User: The target is signal peptidase I from Bacillales.

Target sequence: MHDLTQVMSAVIQRTGKIELPSAGISMYPLIKEGNVSTFLSMQREELKLGDICLFVTDQGALIGHRLYAVKQDGSKELFIFKGDTCYEPDDPVPFTSILGRWSGVRRNNHFQAANHWRSMLLAVLALRVPKWHKVIRWCAVKNERSM

Starting binder sequence: MTEKERAIRARLAVDVKALRKAAAMYAKNPSMISKELRRALLQFARAAYKQDKDYMTKEQKRQMREAARILALARTAEDEDIFDEDFEAFVKED

Predicted complex (target, then binder):
Amino acid sequence: MHDLTQVMSAVIQRTGKIELPSAGISMYPLIKEGNVSTFLSMQREELKLGDICLFVTDQGALIGHRLYAVKQDGSKELFIFKGDTCYEPDDPVPFTSILGRWSGVRRNNHFQAANHWRSMLLAVLALRVPKWHKVIRWCAVKNERSM
Amino acid sequence: MTEKERAIRARLAVDVKALRKAAAMYAKNPSMISKELRRALLQFARAAYKQDKDYMTKEQKRQMREAARILALARTAEDEDIFDEDFEAFVKED
């Protein structure tokens, strides 16, 4: 796990991008299990609320979740991520833990960019609609059972 | 040597080490490295070689070549855009 995190970090630092398959339901329905996401390196100034980022936790795990808030802790910024189907946010991370920003997902042979209206609509719903996570989590769990 | 050159050499040391580690993981258990990550690792090796080969030691070139060969064992038609003439010659060199 830690060895893969170091490898993935080196890749995105050198090439500016990485493509990763997704596991689980945390970003359902935008990103489903087995879909392949692309993450691009970016500057702090490019990062906006609602963006999805690949970041490293204190435990060394790689997580791709949505940015919900930026908080000041003294002189430094902390970034608060959460999966779309999750109630609890992830532990806050500094910008240096954020490896890349999601640019899109490939589903089978179809690519959906982050700036596509469907992706942007889901971002608005995730940020602005209370309890949206409950609705999509229910749908995600039901979809898993039918698979 | 300049500050720029020092940074490049430091990054190369990190890059070659990471590539070797990934290749070793793949050789031990191919399922640990997804198809997408294997491809990304080859693109990473190519980028490092093409950008900074003049700063690589002979040992780093050998280590990178060996790692790339291991990762390329499962090479498919989708990987052909990675192996341009220059990089392919590098990987196949003694």
């Amino acid at each position: 796990m830690h060895d893969l995190t170091q490898v993935m970090s080196a890749v995105i630092q050198r090439t500016g991008k990485i493509e990763l398959p997704s596991a689980g339901i945390s970003m359902y329905p935008l990103i489903k299990e087995g879909n392949v996401s692309t993450f691009l390196s970016m500057q702090r100034e490019e990062l906006k609320l609602g963006d999805i980022c690949l970041f490293v936790t204190d435990q060394g795990a790689l997580i791709g979740h949505r940015l919900y808030a930026v908080k000041q802790d003294g002189s430094k910024e902390l970034f608060i991520f959460k999966g779309d189907t999750c109630y609890e946010p992830d532990d806050p991370v500094p910008f240096t833990s954020i490896l890349g920003r999601w640019s899109g997902v490939r589903r089978n042979n179809h690519f959906q960019a982050a700036n596509h209206w469907r992706s942007m609509l889901l971002a608005v719903l995730a940020l602005r609609v209370p309890k949206w996570h409950k609705v999509i989590r229910w749908c995600a769990v039901k979809n898993e059972r039918s698979m | 040597m300049t500050e720029k050159e020092r940074a490049i050499r430091a990054r190369l040391a990190v890059d070659v080490k990471a590539l070797r580690k990934a290749a070793a993981m793949y050789a031990k258990n191919p399922s640990m490295i997804s198809k997408e990550l294997r491809r990304a690792l080859l693109q990473f090796a190519r980028a490092a070689y093409k950008q900074d080969k003049d700063y690589m030691t002979k040992e780093q070139k050998r280590q990178m070549r060996e790692a790339a060969r291991i990762l390329a064992l499962a090479r498919t038609a989708e990987d052909e855009d990675i192996f341009d003439e220059d990089f392919e010659a590098f990987v196949k060199e003694d």

Advisor: All structures and binding outcomes discussed here are computed predictions, not measurements.

User: What does Asp52→Trp do to the starting binder?

Advisor: Asp52→Trp is computed to be unfavorable, so the starting design stays. Asp52, in helix 2, forms a salt bridge with the target's Arg14. With tryptophan there, the binder cannot be placed reliably, plausibly because a bulky, neutral ring cannot replace that charge pairing.

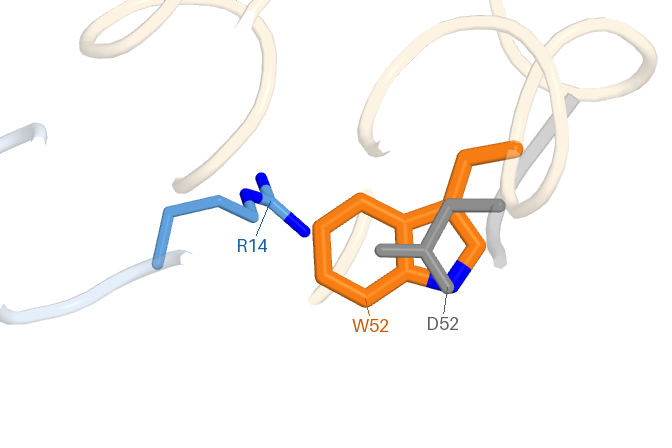
Asp52→Trp beside target Arg14, with the old side chain gray, the new one orange and target residues blue. In every panel, a dashed line is a polar contact in that particular model; the discussion ignores those that don't recur across predictions.

User: What about Ala22→Gly together with Phe44→Leu?

Advisor: The pair is computed to be favorable and gives the best design so far. In helix 1, Ala22 rests against target Val7, which glycine only grazes. In helix 2, leucine keeps phenylalanine's contacts with target Ala10, Val11 and Arg14. The binder's Leu37 gains target Val7 and its Leu41 gains Val7 and Val11, while its Ala48 eases away from Arg14. Smaller side chains may let neighboring leucines settle in, but neither replacement can be credited alone.

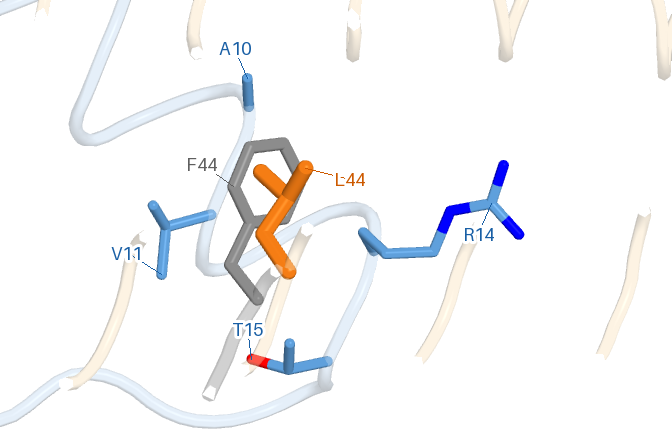
Phe44→Leu with target Ala10, Val11, Arg14 and Thr15.

User: Building on that, how does Ala40→Leu fare?

Advisor: It is computed to be strongly unfavorable and is dropped. Ala40, in helix 2, just brushes target Val11, and the leucine variant has no dependable bound arrangement. There is probably too little room for a larger side chain, even a hydrophobic one.

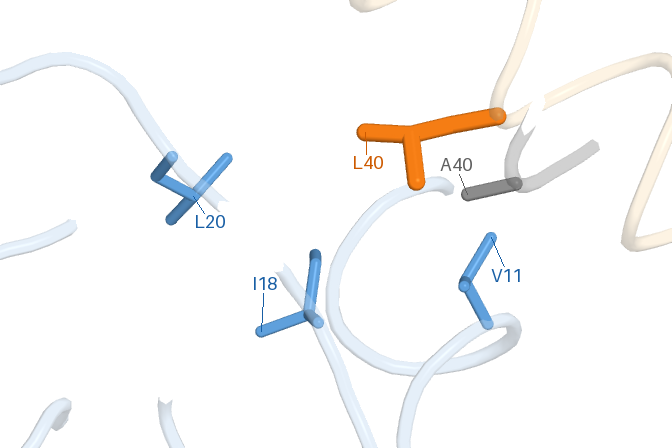
Ala40→Leu with target Val11, Ile18 and Leu20.

User: And Leu73→Arg?

Advisor: This replacement is computed to be essentially neutral, and Leu73 stays. Neither residue makes a lasting target contact from this helix 3 position, which may be why the added charge matters so little.

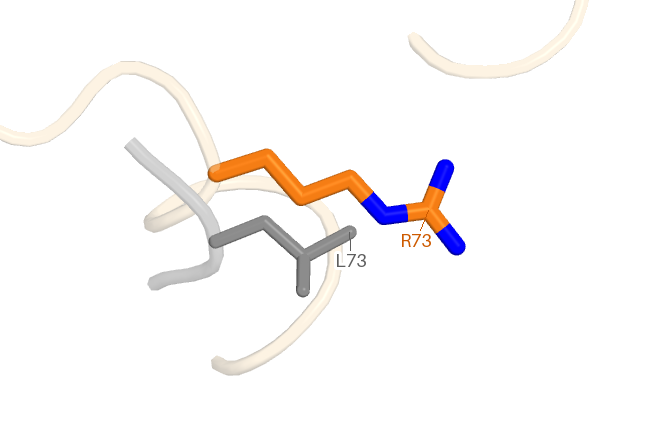
Leu73→Arg, with no target residue near enough to draw.

User: What happens with Ser34→Asn?

Advisor: Ser34→Asn is computed to be unfavorable, so serine remains. This loop residue sits against target Pro21, which asparagine hardly reaches. Binder Met25 gains target Asp3, but binder Glu36 and Leu37 lose target Val36 and Val7, respectively. The larger amide may unsettle the loop and the adjoining helix.

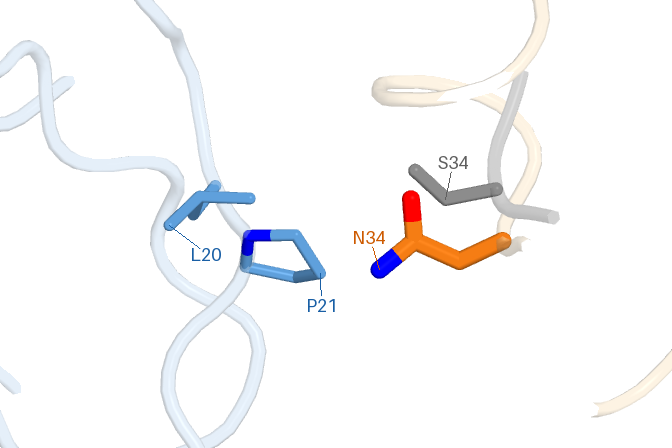
Ser34→Asn with target Leu20 and Pro21.

User: How about Met25→Val combined with Gln51→Tyr?

Advisor: Together they are computed to make little difference, and neither is kept. In helix 1, valine preserves methionine's contact with target Leu4. In helix 2, tyrosine gives up glutamine's hydrogen bond to target Arg14 and finds no stable partner. Binder Ala40 settles onto target Val11, while binder Leu37 loses Val7. The two effects could be small or could cancel.

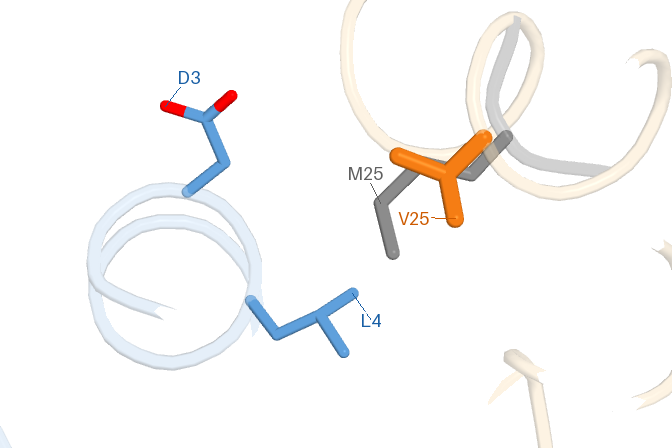
Met25→Val with target Asp3 and Leu4.

User: What does Asp15→Leu do?

Advisor: Leucine here is computed to be highly unfavorable, so Asp15 is retained. The aspartate reaches from helix 1 to form a salt bridge with target Arg14, and without it the model finds no convincing placement. As at binder position 52, an acid seems to suit that arginine better than a hydrophobic group does.

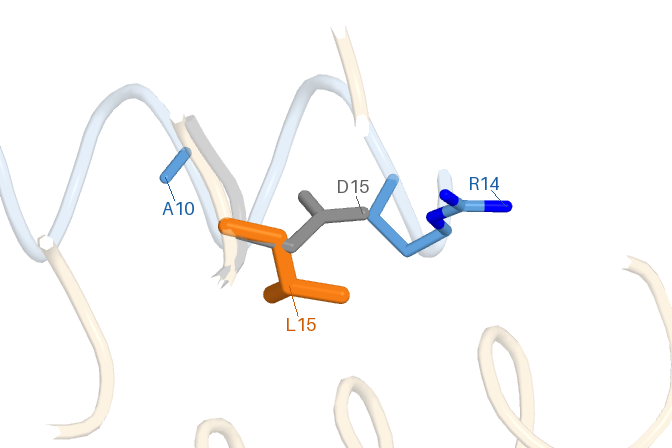
Asp15→Leu, overlaid on the earlier design's pose, with target Ala10 and Arg14.

User: And Ala40→Thr?

Advisor: This variant is computed to be strongly unfavorable and is set aside. Alanine's light touch on target Val11 gives way to an uncertain binding arrangement. Polar threonine and nonpolar leucine both fare badly, suggesting that size is the problem.

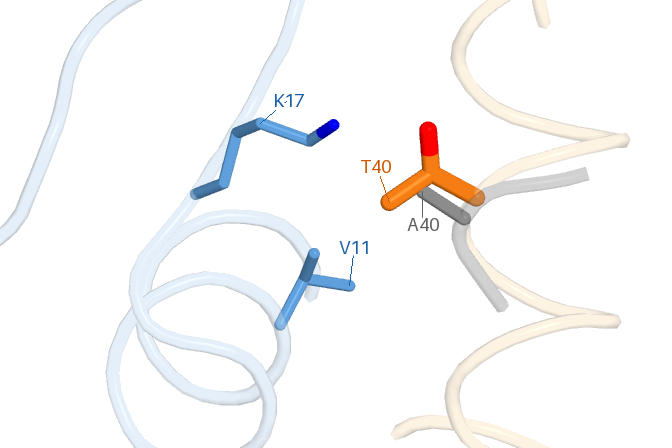
Ala40→Thr with target Val11 and Lys17.

User: What about the binder's Lys17→Asn?

Advisor: Lys17→Asn is computed to be favorable and joins the best design so far. Neither side chain holds a steady contact with the target from this helix 1 position. Binder Met25 gains target Asp3, but that also happens with Ser34→Asn, so the contacts do not really explain the improvement.

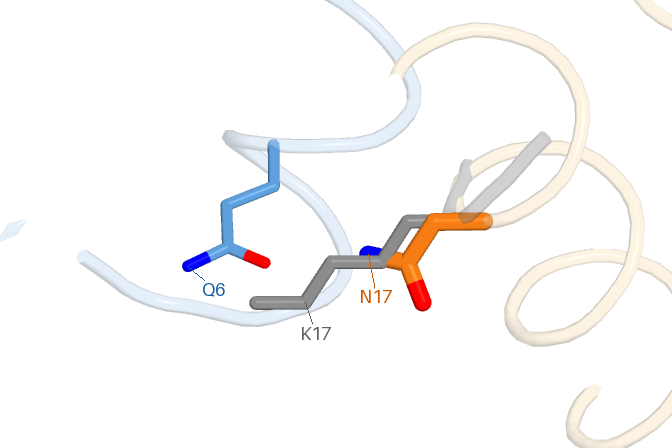
Binder Lys17→Asn with target Gln6.

User: How does Leu44→Asp compare?

Advisor: It is computed to be very unfavorable, and leucine stays. Leu44 covers target Ala10, Val11 and Arg14, whereas aspartate keeps only Arg14. Binder Met25 also loses target Asp3. Despite the nearby positive charge, this spot appears to need a nonpolar surface, and partly burying a carboxylate is generally costly.

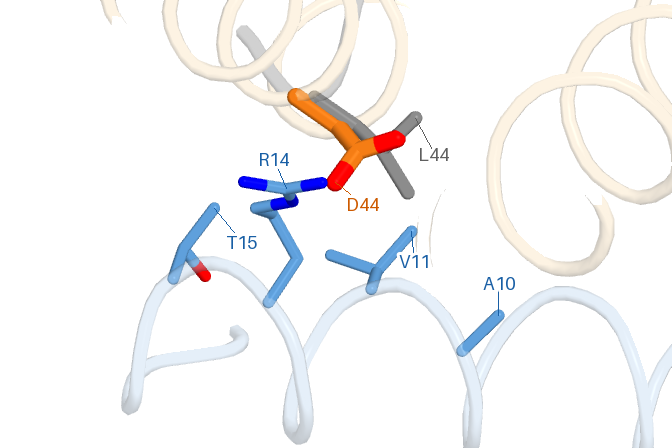
Leu44→Asp with target Ala10, Val11, Arg14 and Thr15.

User: What happens with Ala40→Gly?

Advisor: Ala40→Gly is computed to be strongly favorable and is carried forward. Alanine skims target Val11, and glycine skims both Val11 and Thr15. That small change hardly accounts for so large a gain. Alongside the leucine and threonine results, though, it suggests that having no side chain lets helix 2 approach the target more closely.

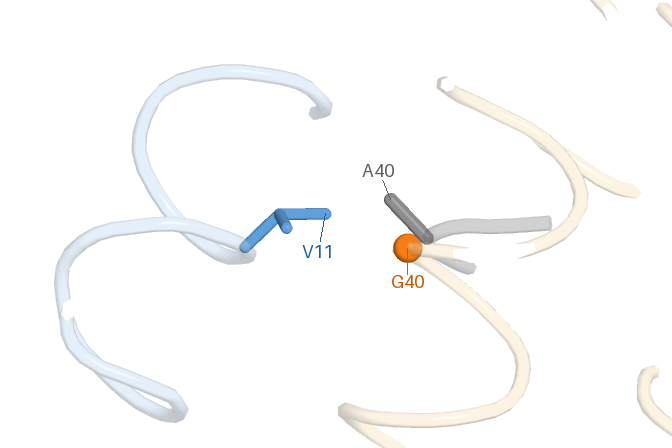
Ala40→Gly with target Val11.

User: And Ser34→Met?

Advisor: Methionine is computed to be unfavorable here and is not adopted. It trades serine's contact with target Pro21 for a faint one with Leu4. Binder Met32 and Ile33 take over Pro21, binder Leu37 loses target Val7, and binder Glu36 stops packing against target Glu19 while their negative charges lie close. Again, a larger residue seems to rearrange the loop at a cost.

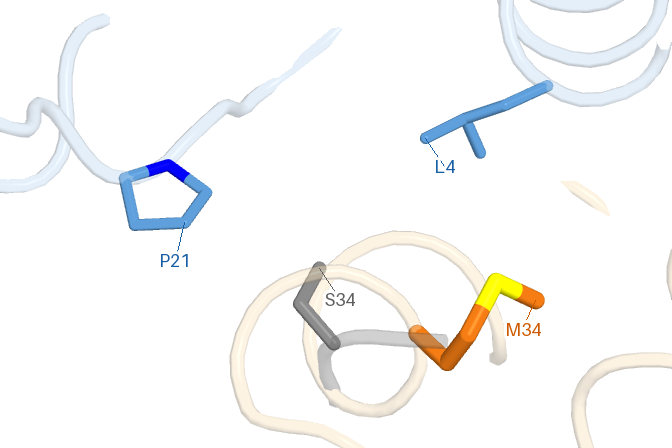
Ser34→Met with target Leu4 and Pro21.

User: What about Ala48→Gln?

Advisor: That replacement is computed to be unfavorable, leaving alanine in place. From helix 2, Ala48 scarcely meets target Arg14, while glutamine lies against it. More contact need not help: glutamine may crowd an arginine already engaged by binder Asp15, Gln51 and Asp52.

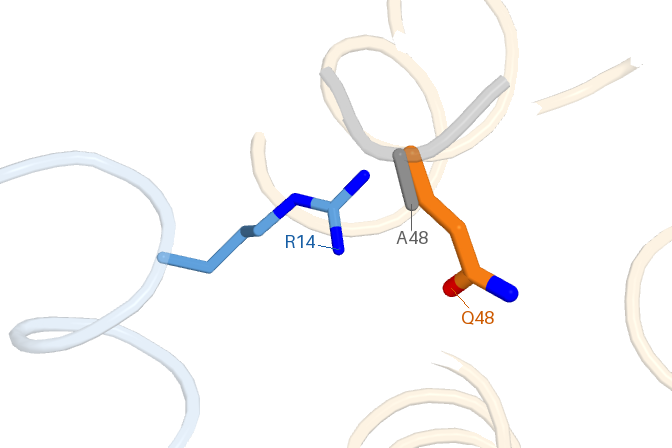
Ala48→Gln with target Arg14.

User: How does Leu37→Met fare?

Advisor: Leu37→Met is computed to be unfavorable, so leucine is kept. In helix 2, leucine contacts target Val7 and Met8, while methionine contacts Met8 and Ile18. Binder Arg11 also leaves target Arg14 to touch and hydrogen-bond with Gln13. Branched leucine may fit the target helix better than flexible methionine does.

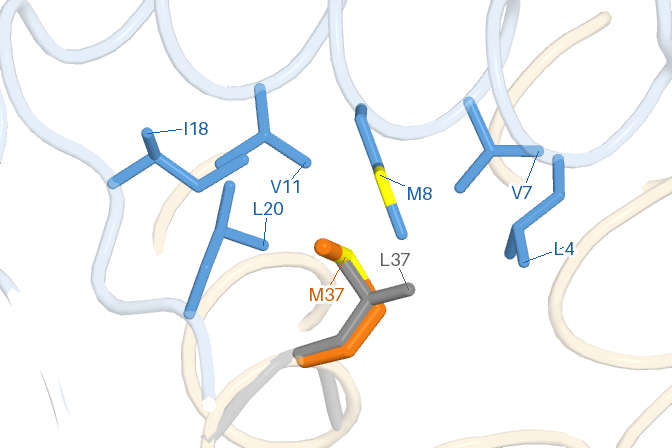
Leu37→Met with target Leu4, Val7, Met8, Val11, Ile18 and Leu20.

User: What does Gly22→Trp do?

Advisor: The change is computed to be severely unfavorable and is discarded. Gly22 makes only glancing contact with target Val7, and with tryptophan no trustworthy complex emerges. The large ring probably cannot fit between the helices.

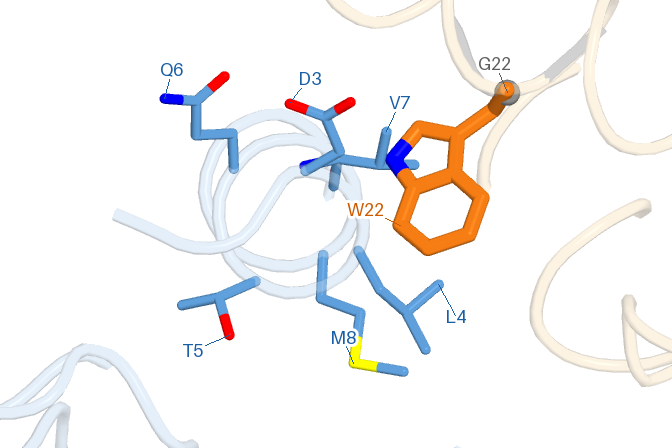
Gly22→Trp, overlaid on the earlier design's pose, with target Asp3 through Met8.

User: And Glu36→Met?

Advisor: Glu36→Met is computed to be unfavorable, so glutamate stays. Glu36, in helix 2, lies against Glu19 and Val36 in the target's strands. Methionine keeps both, adds target Pro21 and removes a negative charge near Glu19, so the contacts leave this result unexplained.

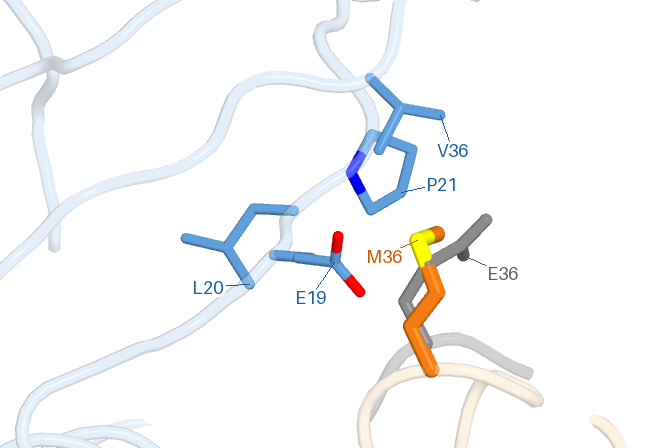
Glu36→Met with target Glu19, Leu20, Pro21 and Val36.

User: Which design is best overall?

Advisor: The variant carrying Lys17→Asn, Ala22→Gly, Ala40→Gly and Phe44→Leu is computed to be far more favorable than the start, and its interface is predicted with confidence.

Its sequence: MTEKERAIRARLAVDVNALRKGAAMYAKNPSMISKELRRGLLQLARAAYKQDKDYMTKEQKRQMREAARILALARTAEDEDIFDEDFEAFVKED

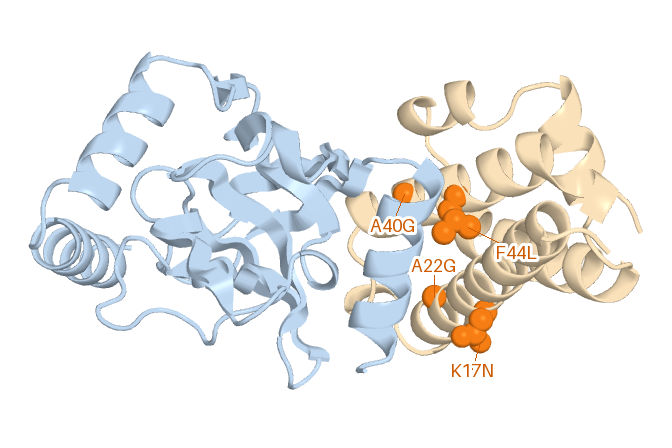
The whole final complex, with the target pale blue, the binder pale orange and the side chains that differ from the start as orange spheres.

User: What does this target want from a binder?

Advisor: The predictions favor acidic partners for target Arg14 at binder positions 15 and 52, where hydrophobic replacements do poorly. They also favor nonpolar side chains along the target helix, with binder Leu37, Leu41 and Leu44 covering target Val7, Met8, Ala10 and Val11. Toward that helix's start, binder Lys21 pairs with target Asp3, and binder Met25 meets target Leu4.

Beside these contacts, small residues are preferred in the binder: glycine at 40 above all, serine at 34, alanine at 48 and probably glycine at 22. Asn17 and Glu36 are favored for less evident reasons. The changes to avoid most, according to the predictions, are adding bulk at 22 or 40, putting an acid at 44 and losing the acid at 15.